# Side-chain changes in a minibinder against a PadR family regulator

The target is a PadR family transcriptional regulator from Actinomycetes.

Target sequence: MDAEEPERATVMSLPEWLVLAIIGQQPAHGFAVAQRTAPAGDLGRIWQIPKAVVYRAIGRLLDAGLIVPEGTEPGLGPQRTVYTVTADGRQAADRWLHSPVEHVRQIRSELLLKLALLDRAGENPAGLLAAQRAVLEPIAQAIEARCAVSTGFDSTLLAWRRATAVAALDFLDAVTPAESRSL

Starting binder sequence: SSAPAKIMNKLANAFKNETDELTIQIIKELEADFGGGPDPGMTSKAAFKMMRSYIVSQKNDLDTLEEKQVYSRLLKKLAALEKQDEAENQ

Computed backbone of the complex, before any changes:
Amino acid sequence: MDAEEPERATVMSLPEWLVLAIIGQQPAHGFAVAQRTAPAGDLGRIWQIPKAVVYRAIGRLLDAGLIVPEGTEPGLGPQRTVYTVTADGRQAADRWLHSPVEHVRQIRSELLLKLALLDRAGENPAGLLAAQRAVLEPIAQAIEARCAVSTGFDSTLLAWRRATAVAALDFLDAVTPAESRSL
Amino acid sequence: SSAPAKIMNKLANAFKNETDELTIQIIKELEADFGGGPDPGMTSKAAFKMMRSYIVSQKNDLDTLEEKQVYSRLLKKLAALEKQDEAENQ
């Protein structure tokens, strides 16, 4: 049911989702999260998030009640505070990790991040990849239909966009485990 | 509203008549990133710096030339908004 307009407090950004999911897999302090999203980090090589944005995301997740400090030591600064997810935070992160992205351009960023996080957790990505294919197939079909009736330069532009959508579908097939693909 | 949300509103409004679907999509993504929520105590100067750094970090080797041009247009407009904000706070 999506009849109500969500208030701004229910809309989360990609940095907030990513930080939430990182902390949900293992309690972490802000410096450790920032290292993973830095250019040399395992997630930053997919999608770099500047340190200031990571700390802003932590603050917003705290305000939303999605993470809490796990414990405190006298004299510890914010960079040494270890955070853990709340029950609401875990539920939100799990839901996000298993939800497909809505647009082709988000495959190389948000989807790859979800796949990396699932891989680290040892989780089978087959359900997510199947859901993602179900979202992309109608998009590719719509582009194909537009190609069939296009002329001139519009035809050239649509051919480029079609190739991109087809490549995304080919990517999904390539990374789906063979046993899951027979389903 | 917060400083990032105010800046994001001005940025989005600068492109309100935009017809390019890719530009519209990227603006909506940025609105999700900066358009709401609390940022207590953040100055306009800090907000401009953060948003600029974020947009710069979104430029990627995998981006199409079209995507790179959209990010460049956004950075130019953000810089213009920052100059206007500095003039209003002098």

Every structure and outcome here is a computed prediction, untested by experiment.

## The target loop around Trp47

Q: Claim: the Asp61Gln candidate binds better than the starting design. Agree or disagree?

A: Agree; it is predicted to bind far better and becomes the incumbent, the design on which further changes are made. Asp61, in binder helix 3, has no steady target contact. Gln61 rests against target Trp47 and Gln48 and hydrogen-bonds to the Gln48 backbone. The longer, neutral amide can donate a hydrogen bond, as aspartate cannot, which probably outweighs binder Met50 losing contact with target Val53.

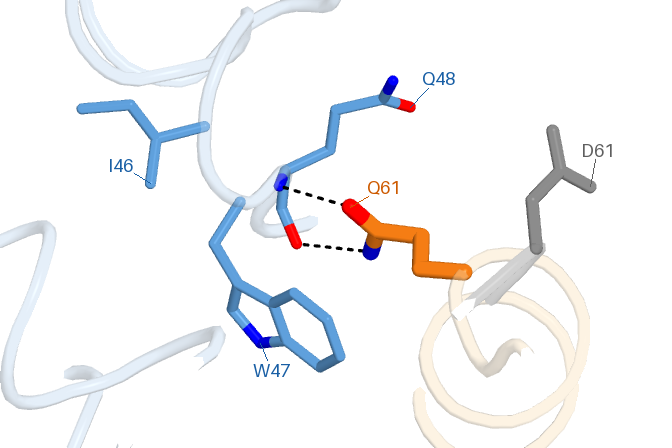
Asp61Gln near target Ile46, Trp47 and Gln48, with the old binder overlaid on the new pose, the old side chain gray, the new one orange and target residues blue. Each close-up shows one of several predicted models, with close polar atoms joined by dashes; the text follows the consensus of the predictions, so the two can differ.

## Along the target surface from Pro50 to Asp63

Q: Judge the Gly37Tyr candidate: does binding drop?

A: Yes, predicted binding drops, and the incumbent stays. Gly37, in a binder loop, makes a backbone hydrogen bond to target Arg60. Tyr37 loses it and leans on target Asp63, which binder Pro38 no longer contacts. Although binder Asp33 gains a hydrogen bond to target Ser13, the loop may need glycine's flexibility to sit well.

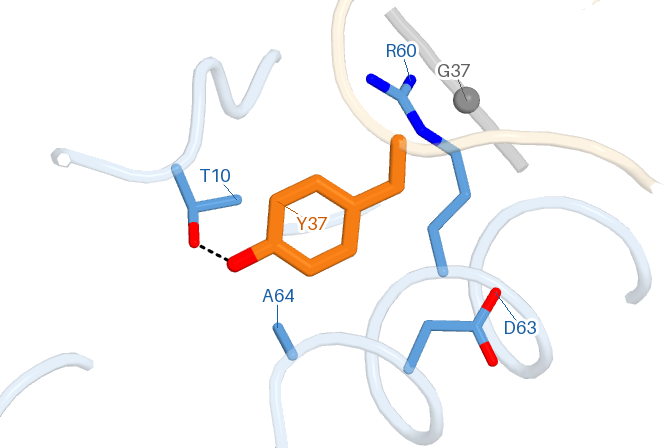
Gly37Tyr with target Thr10, Arg60, Asp63 and Ala64.

Q: Does the Ser53Glu candidate outperform the incumbent?

A: Yes, it is predicted to outperform it, and Glu53 is carried forward. Ser53, in binder helix 3, only grazes target Pro50, while Glu53 grazes both Pro50 and Ala52. These faint contacts do not explain the gain, though extra negative charge may suit this arginine-rich site.

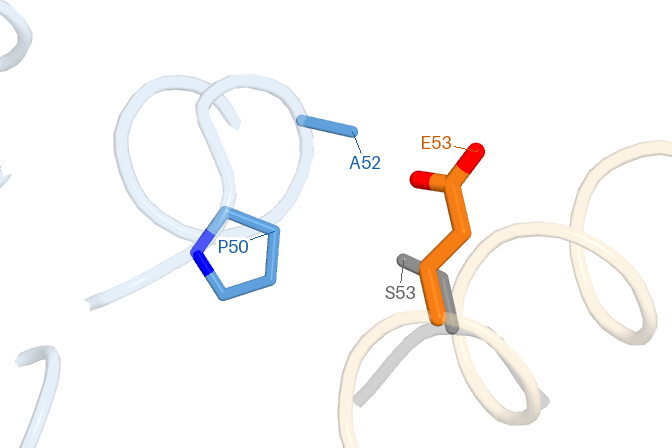
Ser53Glu beside target Pro50 and Ala52.

Q: Is the binder improved by Pro38Ala?

A: It appears not; predicted binding hardly changes, so proline stays. In the binder loop, Pro38 lies against target Asp63, whereas Ala38 merely brushes target Arg60 and Asp63. Neither the ring's contact nor its rigidity seems to contribute much.

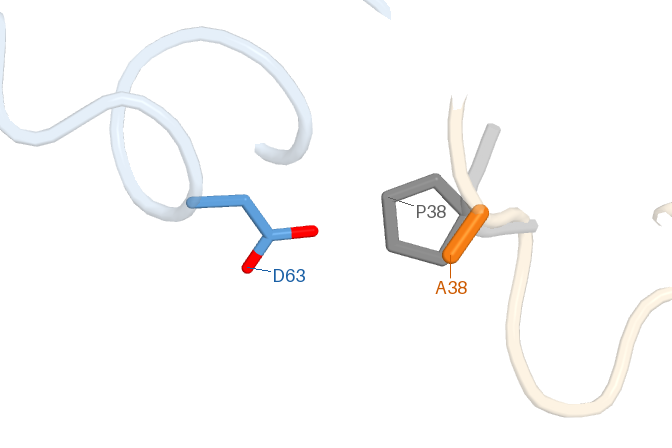
Pro38Ala beside target Asp63.

## Target Arg105 and Arg161

Q: What is Ile26Glu likely to do to binding?

A: Likely diminish it, by a large predicted margin, so isoleucine stays. Ile26, in binder helix 2, presses against target Arg105. Glu26 forms a salt bridge with that arginine, and binder Leu62 gains contact with it, but binder Glu67 loses its own bridge and Gln25 its packing there. The change may simply trade one ion pair for another while sacrificing nonpolar surface and crowding acids together.

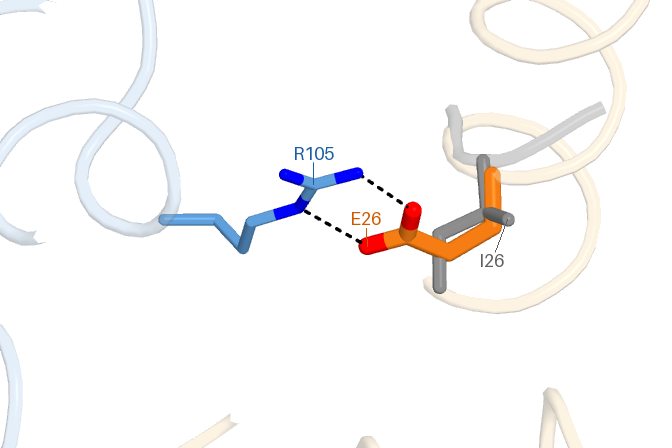
Ile26Glu beside target Arg105.

Q: Claim: the Glu66Ala candidate binds better than the incumbent. Agree or disagree?

A: Disagree; the predictions are about equal, and Glu66 remains. Alanine removes the salt bridge from this helix 4 position to target Arg161. Binder Glu21 also replaces Asp20 as a partner for that arginine, suggesting that these acids can cover for one another. Elsewhere, binder Glu53 settles against target Pro50, and binder Gln58 loses its hydrogen bond to target Trp47.

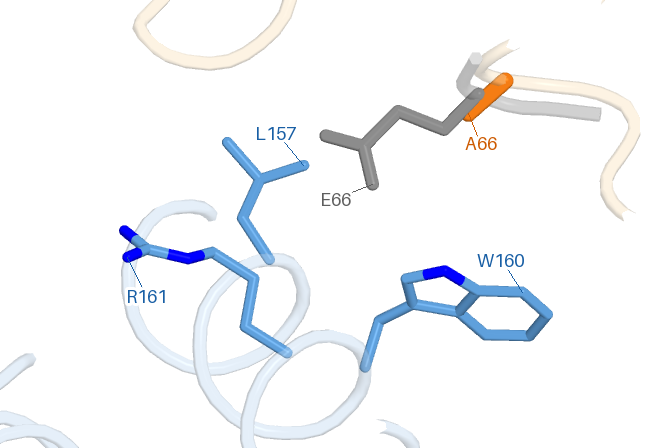
Glu66Ala with target Leu157, Trp160 and Arg161.

## The binder loop beside target Asp63

Q: Judge the Pro38Thr candidate: does binding drop?

A: No, predicted binding holds steady, and the incumbent stays. Threonine reduces proline's contact with target Asp63 to a light touch. As alanine behaves similarly, this loop position seems tolerant of small side chains, polar or not.

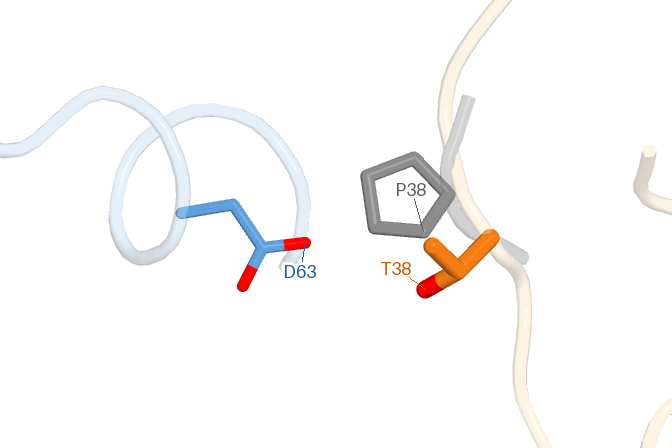
Pro38Thr beside target Asp63.

## The face of binder helix 2

Q: Does the Gln25Glu candidate outperform the incumbent?

A: No, they are predicted to perform alike, and glutamine stays. Binder Gln25 lies against target His103 and Arg105. Glu25 keeps the histidine contact and forms a salt bridge with the arginine, but binder Ile26, Glu67 and Tyr71 lose their respective packing, salt bridge and hydrogen bond to it. The gain and losses plausibly cancel.

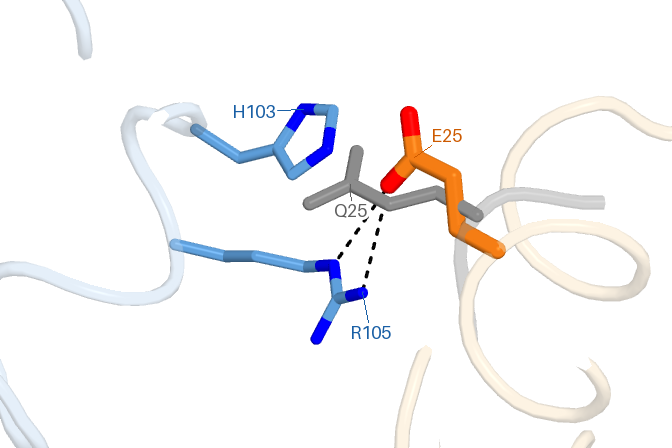
Gln25Glu with target His103 and Arg105.

Q: Is the binder improved by Asp33Val?

A: It appears so; predicted binding improves, and this candidate becomes the incumbent. Like Asp33, binder Val33 touches target Ser13 and makes a backbone hydrogen bond to target Arg56, but it also reaches target Pro15. A nonpolar side chain probably suits that proline ring better than a carboxylate does. Among nearby shifts, binder Ala32 meets target Ser13, while binder Leu22 contacts target Arg105 and binder Gln25 hydrogen-bonds to it. Binder Asp20 and Glu21 lose salt bridges to target Arg161 and Arg146.

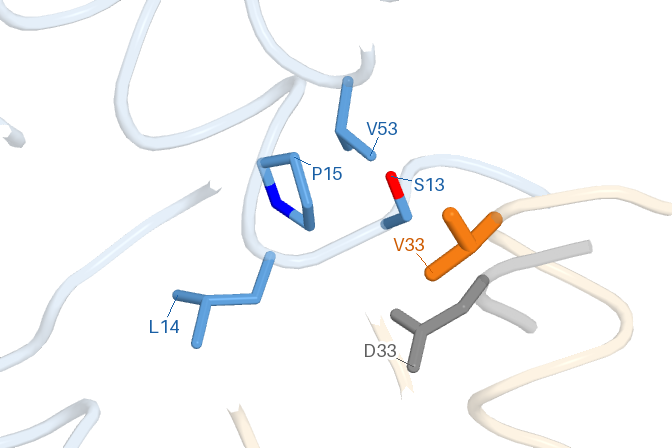
Asp33Val with target Ser13, Leu14, Pro15 and Val53.

## The target backbone at Ile46 and Gln48

Q: What is Gln61His likely to do to binding?

A: Likely diminish it; the prediction is worse, and Gln61 stays. Histidine preserves glutamine's contacts with target Trp47 and Gln48 and adds a hydrogen bond to the target Ile46 backbone, so local contacts do not explain the decline. The rigid ring may shift the binder: its Leu22 and Gln25 lose interactions with target Arg105, and its Glu29 loses a hydrogen bond to target Gln106.

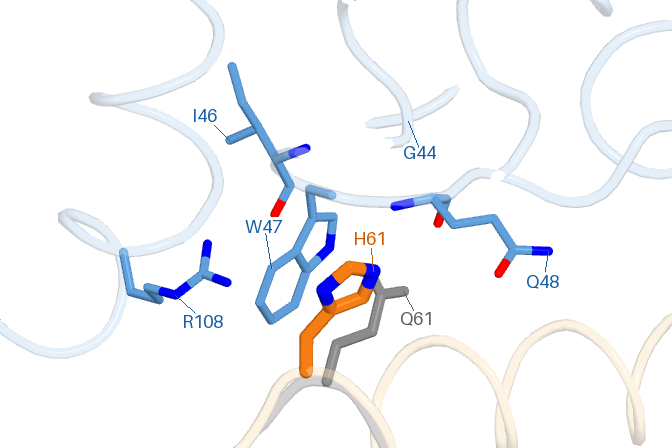
Gln61His with target Gly44, Ile46, Trp47, Gln48 and Arg108.

## Binder helix 2 and its polar partners

Q: Claim: the Phe34Glu candidate binds better than the incumbent. Agree or disagree?

A: Disagree; computed binding is about equal, so phenylalanine stays. Binder Phe34 hydrogen-bonds to target Arg56 through its backbone. Glu34 forms a salt bridge with Arg56 and moves the backbone bond to target Arg60, while contacts rearrange along helix 2. The new ion pair may only repay the cost of stripping water from its charges.

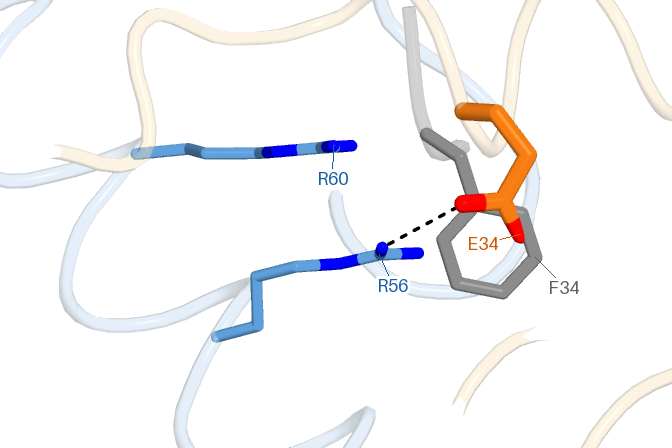
Phe34Glu with target Arg56 and Arg60.

Q: Judge the Gln25Tyr candidate: does binding drop?

A: No, it holds steady in the prediction, and the change is not kept. Binder Gln25 touches target His103 and hydrogen-bonds to Arg105. Tyr25 spreads across target His103, Arg105 and Gln106, hydrogen-bonding to Gln106 instead. With glutamate also making little difference, this position seems to have several equivalent ways of meeting the target.

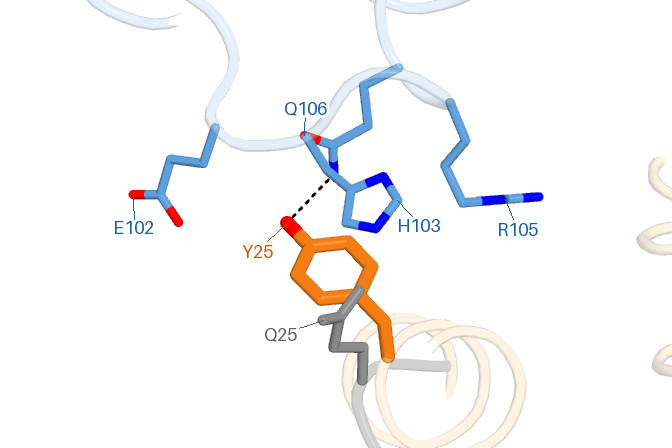
Gln25Tyr with target Glu102, His103, Arg105 and Gln106.

## The rim near target Thr164

Q: Does the Thr64Trp candidate outperform the incumbent?

A: No, their modelled binding is alike, and threonine stays. Thr64, in a binder loop, has no lasting target contact, whereas Trp64 reaches target Thr164. Such a peripheral contact may bury too little of the large ring to help.

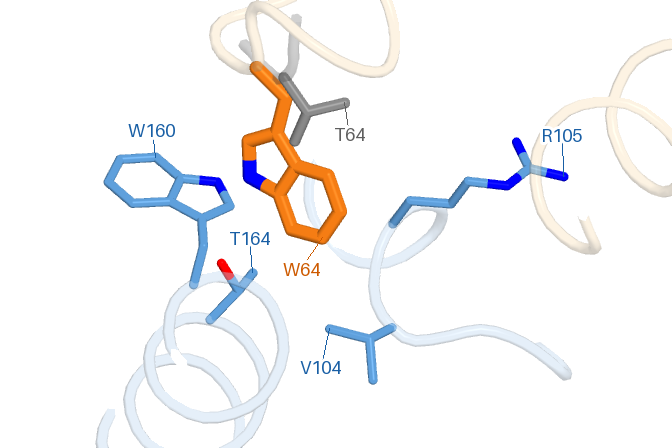
Thr64Trp with target Val104, Arg105, Trp160 and Thr164.

## Partners for target Trp47 and Arg105

Q: Is the binder improved by Gln58Phe?

A: It appears not; predicted binding worsens, and the incumbent stays. Gln58, in binder helix 3, lies against target Trp47 and hydrogen-bonds both to it and to the target Gln48 backbone. Phe58 still touches the tryptophan but makes neither bond, suggesting that a polar tip matters here. Binder Ala32 and Tyr54 also lose contact with target Ser13 and Pro50, respectively.

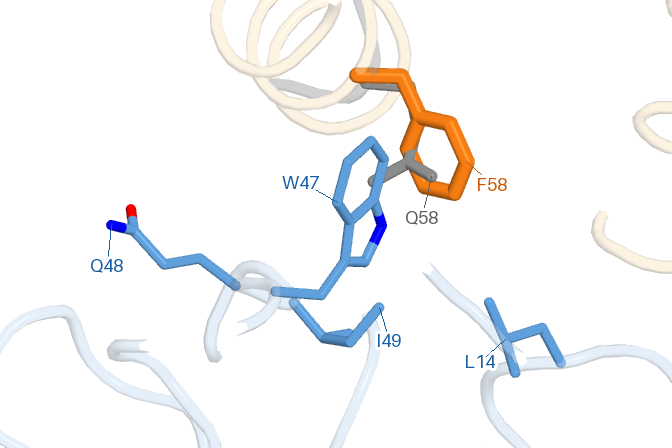
Gln58Phe with target Leu14, Trp47, Gln48 and Ile49.

Q: What is Leu22Asn likely to do to binding?

A: Likely nothing; the prediction is about the same, and leucine stays. Leu22, in binder helix 2, rests on target Arg105, while Asn22 only skims target Arg105 and Arg161. Binder Ile26 takes up contact with Arg105, which may compensate.

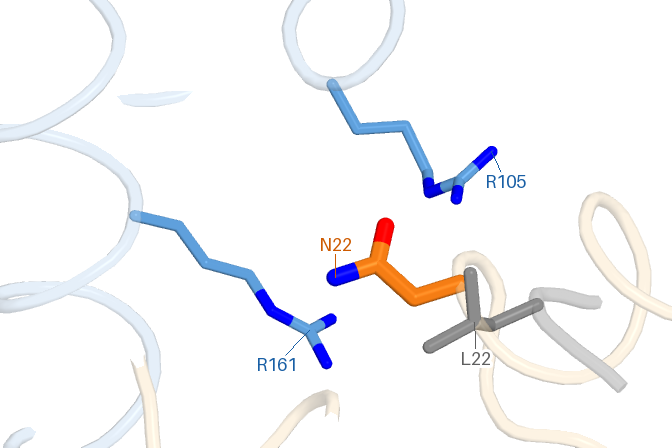
Leu22Asn with target Arg105 and Arg161.

Q: Claim: the Gln58Glu candidate binds better than the incumbent. Agree or disagree?

A: Disagree; expected binding is about equal, and glutamine stays. Binder Glu58 loses the hydrogen bond to the target Gln48 backbone but retains both packing and hydrogen bonding with target Trp47. Set beside phenylalanine, this suggests that a slender polar side chain matters more than that backbone bond.

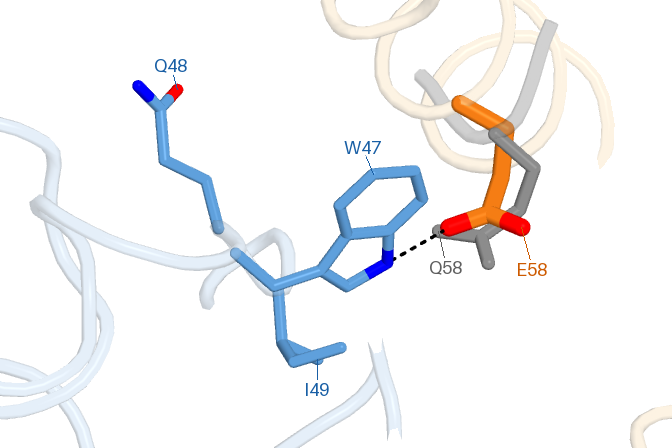
Gln58Glu with target Trp47, Gln48 and Ile49.

## The whole interface

The best design combines Asp61Gln, Ser53Glu and Asp33Val. It is predicted to bind far better than the start, and its interface is modelled with confidence.

Final binder sequence: SSAPAKIMNKLANAFKNETDELTIQIIKELEAVFGGGPDPGMTSKAAFKMMREYIVSQKNQLDTLEEKQVYSRLLKKLAALEKQDEAENQ

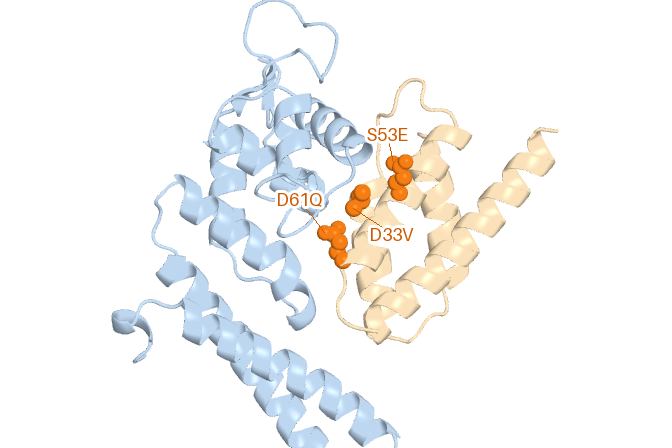
The final complex, with the target pale blue, the binder pale orange and side chains that differ from the start as orange spheres.

The predictions favor flexible, polar binder side chains against target Trp47 and Gln48: glutamine at 61, and glutamine or glutamate at 58. They also favor valine at 33 against target Pro15, glutamate at 53 and glycine at 37. Binder Met50 and Tyr54 cover the target patch around Val53, and binder Asp39 pairs with target Arg56, though none of these is varied. Target Arg105 appears best served by nonpolar neighbors, including binder Ile26, alongside salt bridges from binder Glu29 and Glu67.

The predictions argue against an acid at binder position 26 and against the aromatic rings tried at 37, 58 and 61. Positions 22, 25, 34, 38, 64 and 66 tolerate the changes tried without benefit, so a new salt bridge or a larger contact should be weighed against whatever it displaces.